User: The target is a bacteriocin immunity protein from bacteria, and the site is a mostly helical surface with adjoining loops. The binder is a nanobody.

Target sequence: MDFTKEEKLLNAISKVYNEATIDDYPDLKEKLFLYSKEISEGKSVGEVSMKLSSFLGRYILKHKFGLPKSLIELQEIVSKESQVYRLSLI

Starting nanobody: QLQLVESGGGLVQAGGSMRLSCAASGSITYALLGWHRQAPGKQRELVAAIILGMTNYDDSVKGRFTISRDNTKNTVYLQMNSLKVEDTAVYYCARVDTSGGRATTYWGQGTQVTVSS

This is the structural model for those sequences.
């Protein structure tokens, strides 16, 4: 099944949201919902990925230990989409 | 044509519980789904929203209401506990889909919830 870039991003966000430890990180939980809502309301994957990548970078530095695989995978997706989007602006 | 059909409304005593259902005519897997309500003389307000398994609630209903979904039945639910008279409203199911960067919102017909003291 071919997923759109919107669906790929939403799935990756959902995996992080569903981590058993997510309730220890309510600021992350809230942002994951808000960025998912932006995607569903038609905001571009590139623009949301830029914002989410920036947030995740700060979050990872603040909460270094024990990063789940799902969070690493999400950061990989948003970093790639963010880079593609920035290049399209030039 | 996408259709949303609400059910489950009615009359309930304060402190009671009620479950609303909203059946969609197509897949809800990636849709942003929500419940809104409109009390007499007031503007329609968002009560709860869900996308995939991620949820958000208005502060007035946190801890009392639960939004959920069943993708196999293309149905979204609102479980309402500890109902108060001020929860009296017409409740609307809403769905937001995006195609080609354009979001479209679909509404149900509404179902009346009346909470008596």
């Amino acid at each position: 099944m071919d997923f759109t870039k919107e669906e790929k991003l939403l799935n990756a966000i959902s995996k992080v949201y569903n981590e058993a430890t997510i309730d220890d990180y309510p600021d992350l939980k809230e942002k994951l919902f808000l960025y998912s809502k932006e995607i569903s309301e038609g905001k571009s994957v590139g623009e949301v990925s830029m914002k989410l990548s920036s947030f995740l970078g700060r979050y990872i530095l603040k909460h270094k230990f024990g990063l789940p695989k799902s969070l690493i995978e999400l950061q990989e997706i948003v970093s790639k989409e963010s880079q593609v989007y920035r290049l399209s602006l030039i | 044509q996408l259709q949303l059909v609400e059910s489950g409304g009615g009359l309930v005593q304060a402190g009671g519980s009620m479950r609303l259902s909203c059946a969609a005519s197509g897949s809800i897997t990636y849709a942003l789904l929500g419940w809104h309500r409109q009390a007499p003389g007031k503007q329609r307000e968002l009560v709860a929203a869900i996308i995939l398994g991620m949820t958000n609630y208005d502060d007035s209903v946190k801890g009392r209401f639960t939004i959920s979904r069943d993708n196999t039945k293309n149905t979204v639910y609102l479980q309402m506990n500890s109902l108060k008279v001020e929860d009296t409203a017409v409740y609307y199911c809403a769905r937001v889909d995006t195609s080609g960067g354009r979001a479209t919102t679909y509404w149900g017909q509404g179902t009346q919830v009346t909470v008596s003291s």

How do they fit together?

Model: Every structure and outcome here is computed, with nothing measured. Numbering is sequential along each chain, not by an antibody scheme.

In the binder's CDR1 loop, Y30 lies against target E7, L10 and N11. In CDR2, I51, L52 and M54 cover target L10, I13, S14, Y17, F33 and S36. In CDR3, T98 and A103 meet target S40, E41 and G42. This design is the baseline until a mutant beats it.

User: What happens to binding in the Y30P mutant?

Model: It is predicted to go down, so Y30 stays. The tyrosine rests on target E7, L10 and N11 and hydrogen-bonds to N11, whereas proline only grazes E7 and L10. It probably lacks the reach and polar tip that suit this patch.

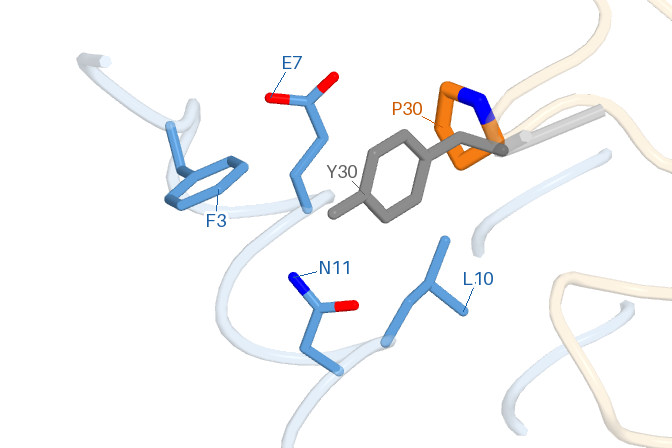
Y30P, with the old side chain gray, the new one orange, and target F3, E7, L10 and N11 blue. Here and below, any dashes link polar atoms that lie close in one sampled model; the text goes by what most predictions agree on, which may be fewer bonds.

User: What consequence does D97Q have for binding?

Model: Predicted binding becomes stronger, and this mutant becomes the baseline. The CDR3 aspartate brushes target S40, while glutamine has no lasting contact, so contacts don't explain the gain. Removing a negative charge near target E41 may help.

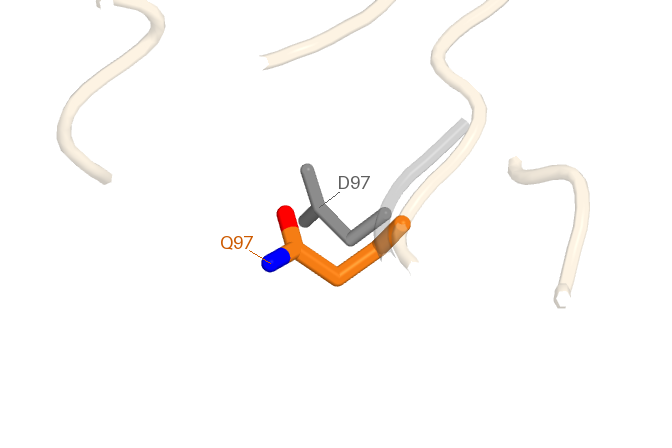
D97Q, with no target residue close enough to draw.

User: How would you describe the impact of L32G, L52I, T55M and N56I together?

Model: Strongly negative in the prediction, so none is kept. In the baseline, binder L32 meets target S40, L52 meets L10 and S14, N56 meets F33, and the T55 backbone hydrogen-bonds to Y17. The mutant cannot be placed reliably on the target, and no single mutation can be blamed.

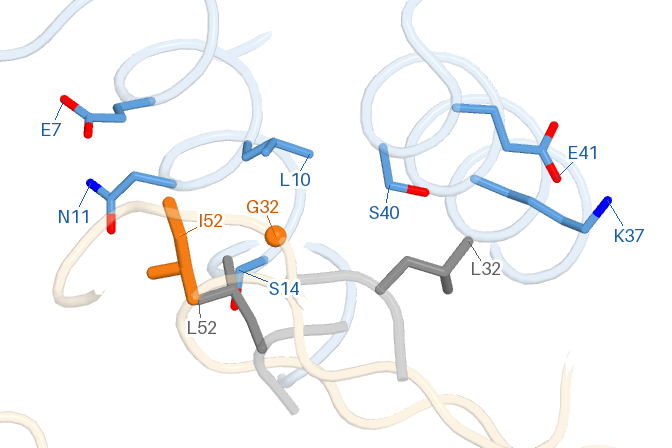
L52I and L32G, with target L10, S14, S40 and E41 among the residues shown.

User: How does V96G compare with the baseline in affinity?

Model: It is predicted to fall far short, so V96 stays. Valine leans on target E41; glycine loses that contact, and binder Y30 also loses target F3. The valine may brace CDR3, which a flexible glycine would loosen.

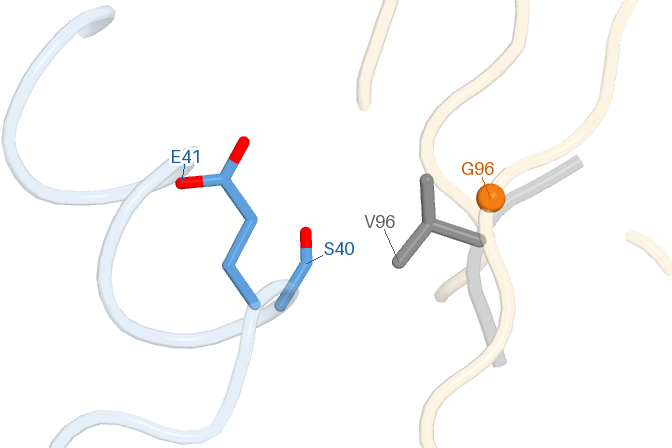
V96G beside target S40 and E41.

User: Is Y30I bad news for binding?

Model: Yes, predicted binding suffers badly, and the mutant is dropped. Isoleucine keeps target E7 and L10 and gains a backbone hydrogen bond to S40, but gives up F3 and N11, including the N11 hydrogen bond. Neighbouring contacts also shift. Hydrophobicity alone seems a poor substitute for tyrosine's ring and hydroxyl.

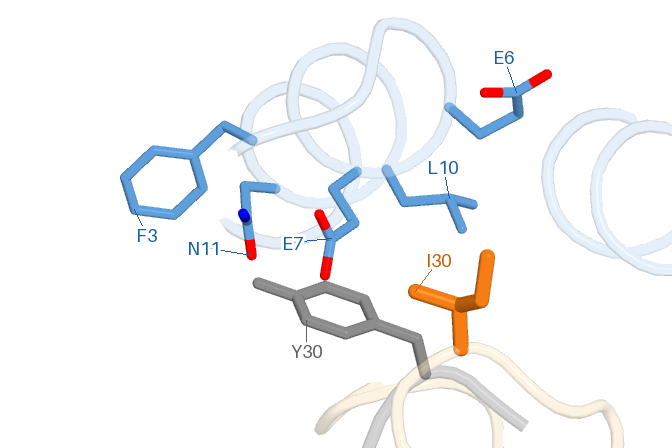
Y30I beside target F3, E6, E7, L10 and N11.

User: In which direction do Y30L, L32Y, A49V and N56V push binding?

Model: Sharply downward, as modelled, so the baseline stands. The original residues touch the target around N11, S40 and F33, but the mutant has no dependable binding position to compare. Losing Y30 plausibly contributes, though its share cannot be separated.

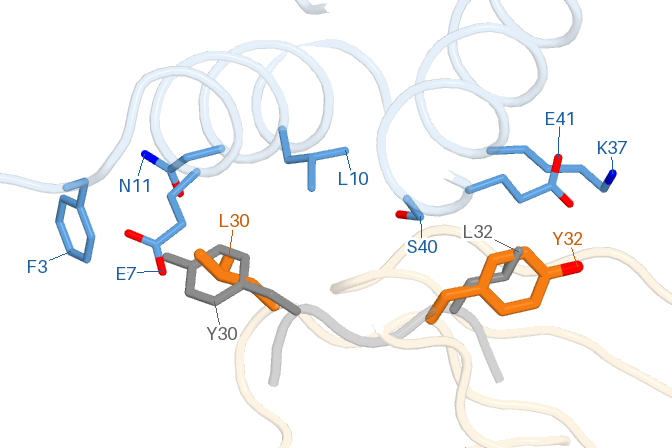
Y30L and L32Y, with target F3, E7, L10, N11, K37, S40 and E41.

User: What happens to binding with G101T?

Model: It is expected to go down, so G101 stays. Glycine skims target G42, and threonine skims both E41 and G42, which explains little. CDR3 may need a backbone shape that glycine adopts more easily.

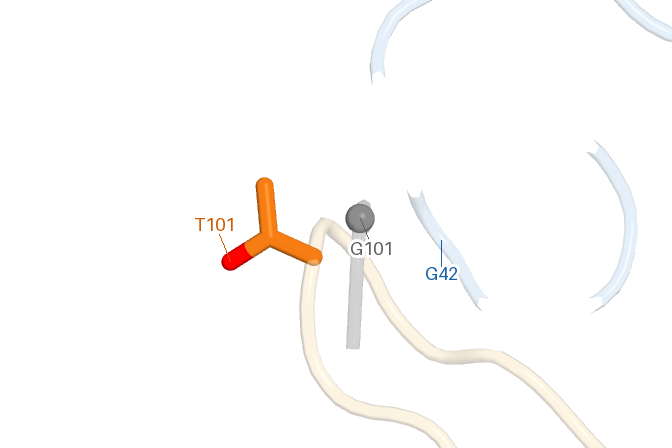
G101T near target G42.

User: What consequence do Y30W, I51L, N56E and A103R have?

Model: Predicted binding becomes much weaker, and the set is discarded. Binder E56 and R103 form salt bridges with target K37 and E41, respectively. Tryptophan covers tyrosine's patch but hydrogen-bonds to target E7 instead of N11, and L51 loses target L10. The cause isn't isolated, but new charge pairs do not guarantee a better design.

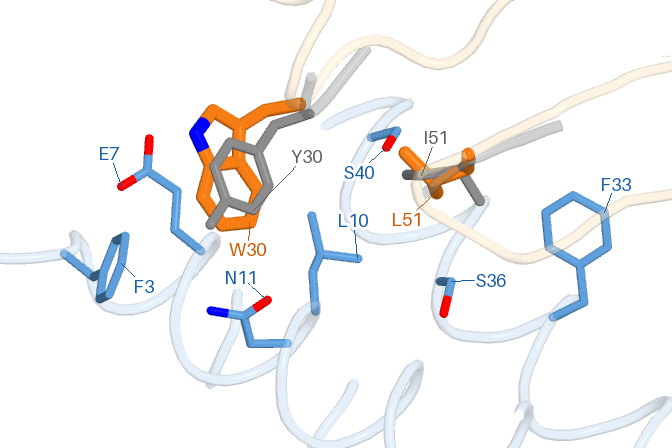
Y30W and I51L, with target F3, E7, L10, N11, F33, S36 and S40.

User: How would you describe the impact of T98N?

Model: Positive, according to the prediction, and N98 joins the baseline. Threonine hydrogen-bonds to the target's S40 backbone. Asparagine bonds to the I39 backbone, pairs its own backbone with that of S40, and nestles against S40 and G42. A small amide probably suits this helix end, where backbone groups are available for hydrogen bonding.

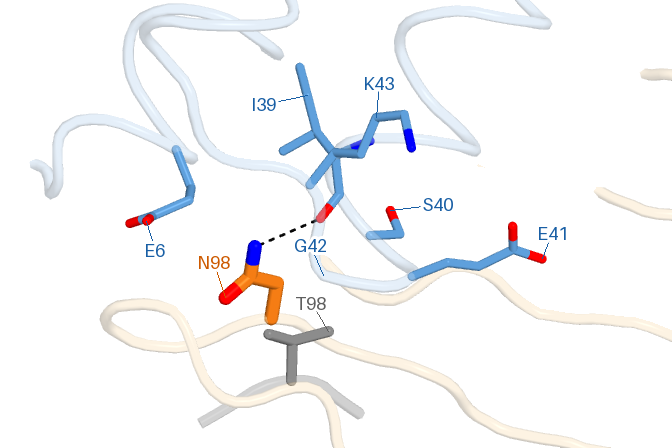
T98N beside target E6 and I39 through K43.

User: How does a mutant with I51L, N56D, N98S and A103S compare with the baseline?

Model: Its predicted affinity falls short, so it is set aside. Binder L51 trades target L10 and F33 for S36, and S98 keeps only a hydrogen bond to the S40 backbone. D56 and S103 still meet target F33 and E41. The losses at 51 or 98 could each matter.

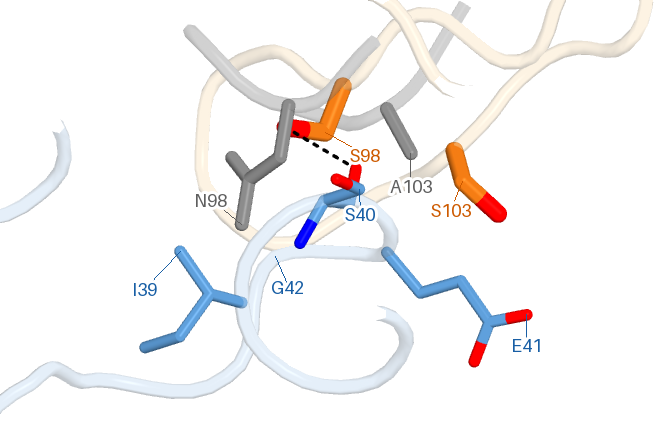
N98S and A103S near target I39 through G42, with the old binder laid onto the new pose.

User: Is N56G bad news for binding?

Model: No, the prediction is about neutral, and the baseline is unchanged. Glycine retains little of asparagine's contact with target F33, while binder V96 and N98 ease off target E41 and G42. The side chain at 56 appears dispensable.

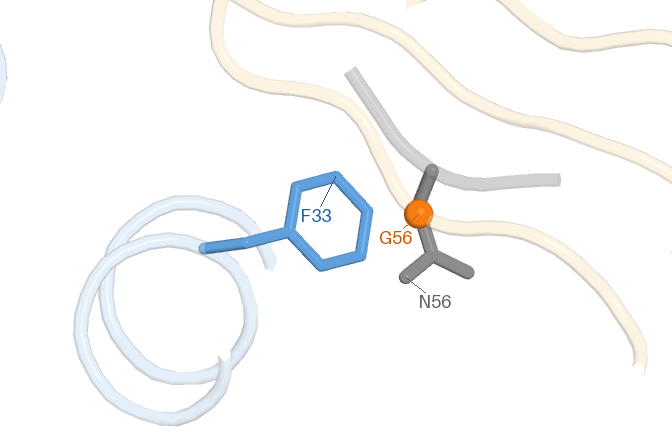
N56G beside target F33.

User: In which direction does N98M push binding?

Model: Downward, by prediction, so it isn't adopted. Methionine rests on target G42 but loses the hydrogen bonds to I39 and S40, and binder V96 leaves target E41. A long nonpolar side chain apparently cannot replace that polar grip.

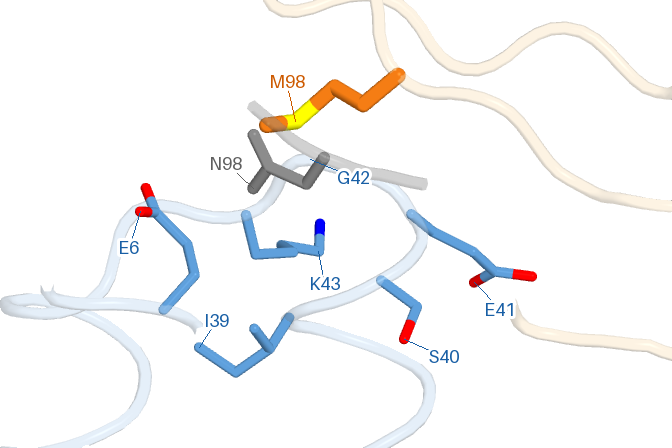
N98M beside target E6 and I39 through K43.

User: What happens to binding in the L52I mutant?

Model: It is predicted to go down, so L52 stays. Both isomers contact target L10 and S14, but binder I51 shifts from L10 to S36 and K37, while Y30 picks up L10. Branching closer to the backbone may disturb how CDR2 sits.

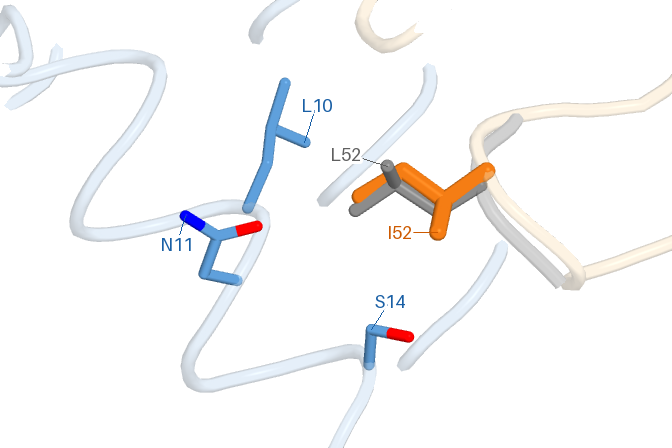
L52I beside target L10, N11 and S14.

User: What consequence does G53D have?

Model: Essentially none for computed binding, and G53 stays. Glycine lightly touches target S14, Y17 and N18, and aspartate just Y17 and N18, while binder I51 gains target S36. Position 53 seems peripheral enough to tolerate a charge.

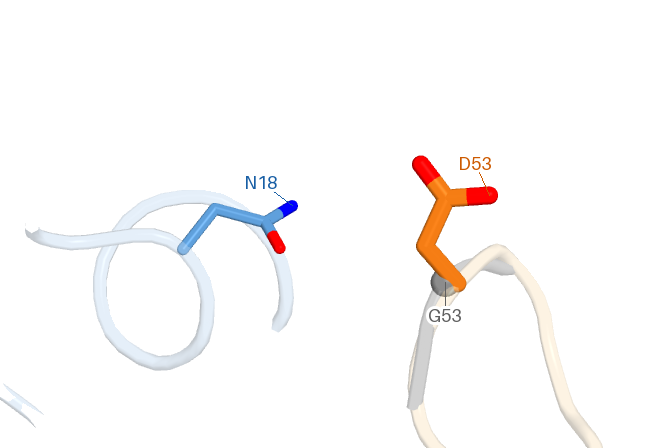
G53D near target N18.

User: How would you describe the impact of N56G, N98T, S99V and A103T?

Model: Positive, as modelled, making this the new baseline. The restored T98 now hydrogen-bonds to the target backbone at I39, S40 and G42. T103 keeps the contact with target E41, V99 newly grazes T4 and E6, and G56 only brushes F33. Binder L52 adds a backbone hydrogen bond to target S14, and M54 reaches F33. N56G alone is about neutral, and the gain can only be credited to the combination.

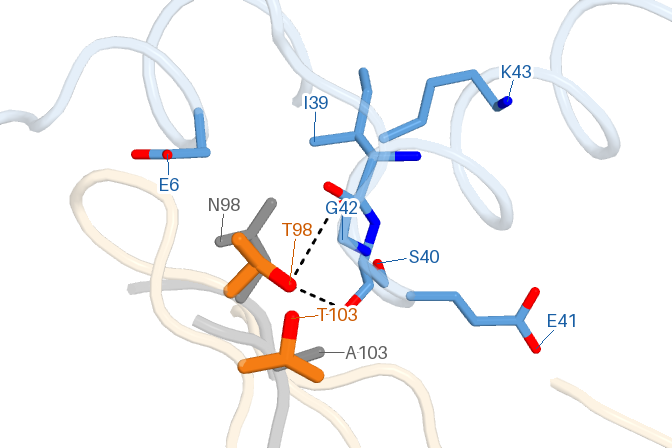
N98T and A103T beside target E6 and I39 through K43.

User: How does T103L compare with that baseline in affinity?

Model: It is expected to fall far short, so T103 stays. Leucine still touches target E41, but binder V96 loses E41, and T98 loses its bond to target I39 and its backbone pairing with S40. The extra bulk may unseat CDR3.

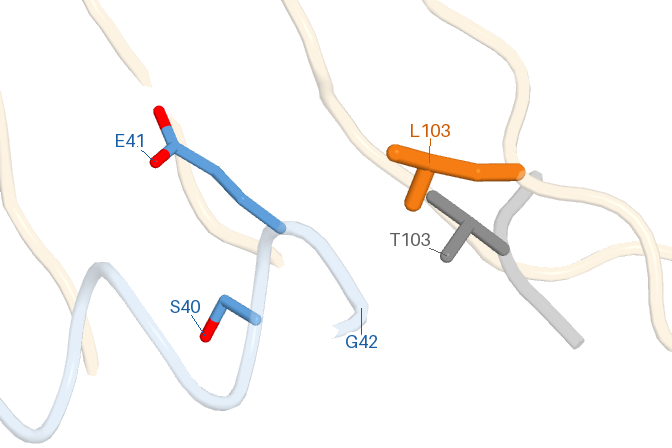
T103L beside target S40, E41 and G42.

User: Are Y30N, G53S, T55E and T98L together bad news?

Model: Yes, modelled binding suffers greatly, and none is kept. N30 only skims target E7, and L98 touches G42 without threonine's hydrogen bonds. S53 gains a hydrogen bond to target N18 and E55 keeps the backbone bond to Y17, but binder L52 and A49 lose target S14 and F33. Earlier single mutations make 30 and 98 the likely causes.

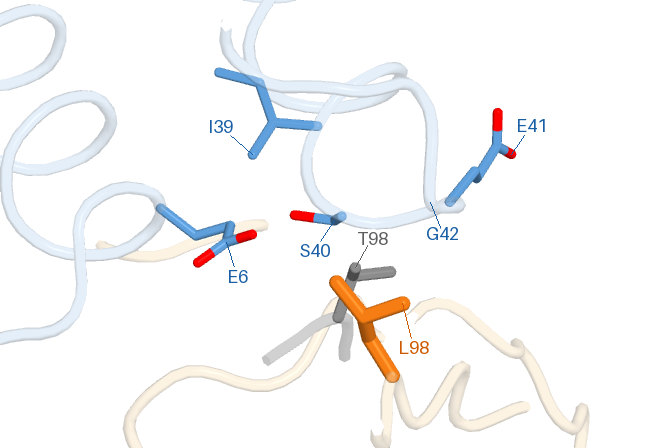
T98L beside target E6 and I39 through G42.

User: In which direction does G56S push binding?

Model: Nowhere much; predicted binding holds steady, and G56 remains. Serine settles against target F33, while binder M54 loses F33 and L52 loses its backbone bond to target S14. These changes may offset each other.

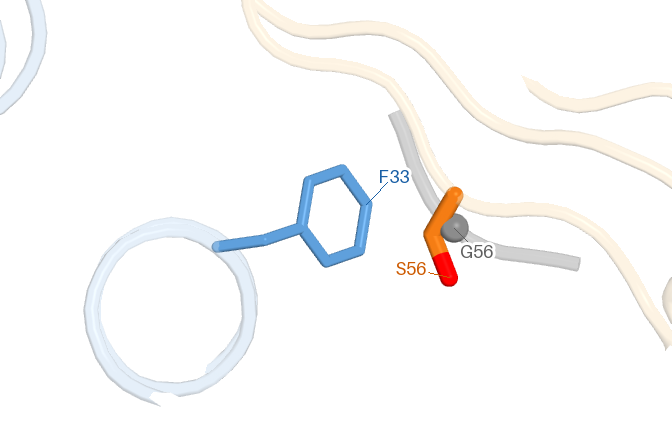
G56S beside target F33.

User: Which design comes out best overall?

Model: The one carrying N56G, D97Q, S99V and A103T, with position 98 back at threonine. It is predicted to bind far better than the start, with a confidently modelled interface.

Final sequence: QLQLVESGGGLVQAGGSMRLSCAASGSITYALLGWHRQAPGKQRELVAAIILGMTGYDDSVKGRFTISRDNTKNTVYLQMNSLKVEDTAVYYCARVQTVGGRTTTYWGQGTQVTVSS

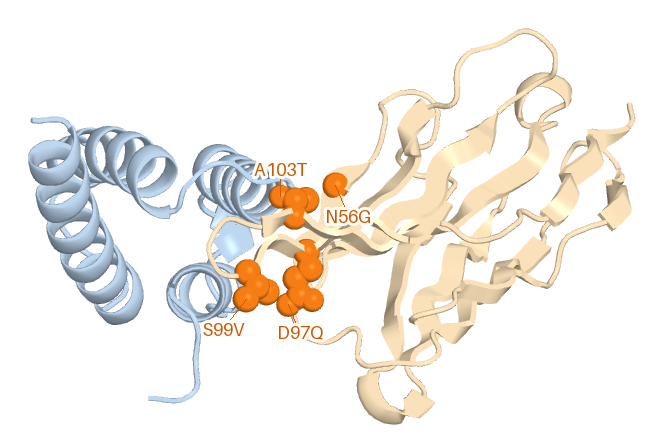
The final complex, with the target pale blue, the binder pale orange, and side chains that differ from the start as orange spheres.

User: What does this target want from a binder?

Model: The predictions favor tyrosine at binder position 30, covering target F3 and E7 and hydrogen-bonding to N11. They also favor keeping hydrophobic I51, L52 and M54 against the helices around target L10, S14 and F33, though only L52 is tested alone.

In CDR3, they favor a compact polar residue at 98, threonine or asparagine, to grip the target backbone from I39 to G42. Valine at 96 and a small residue such as threonine at 103 suit target E41. Glutamine is preferred to aspartate at 97, and glycine suits 101, whose backbone, like that of G100, hydrogen-bonds to target E6 in the final design. Binder positions 53 and 56 look more forgiving.

The predictions argue against replacing Y30, stripping V96 to glycine, putting large nonpolar side chains at 98 or 103, or counting on added salt bridges to make up for a disturbed fit.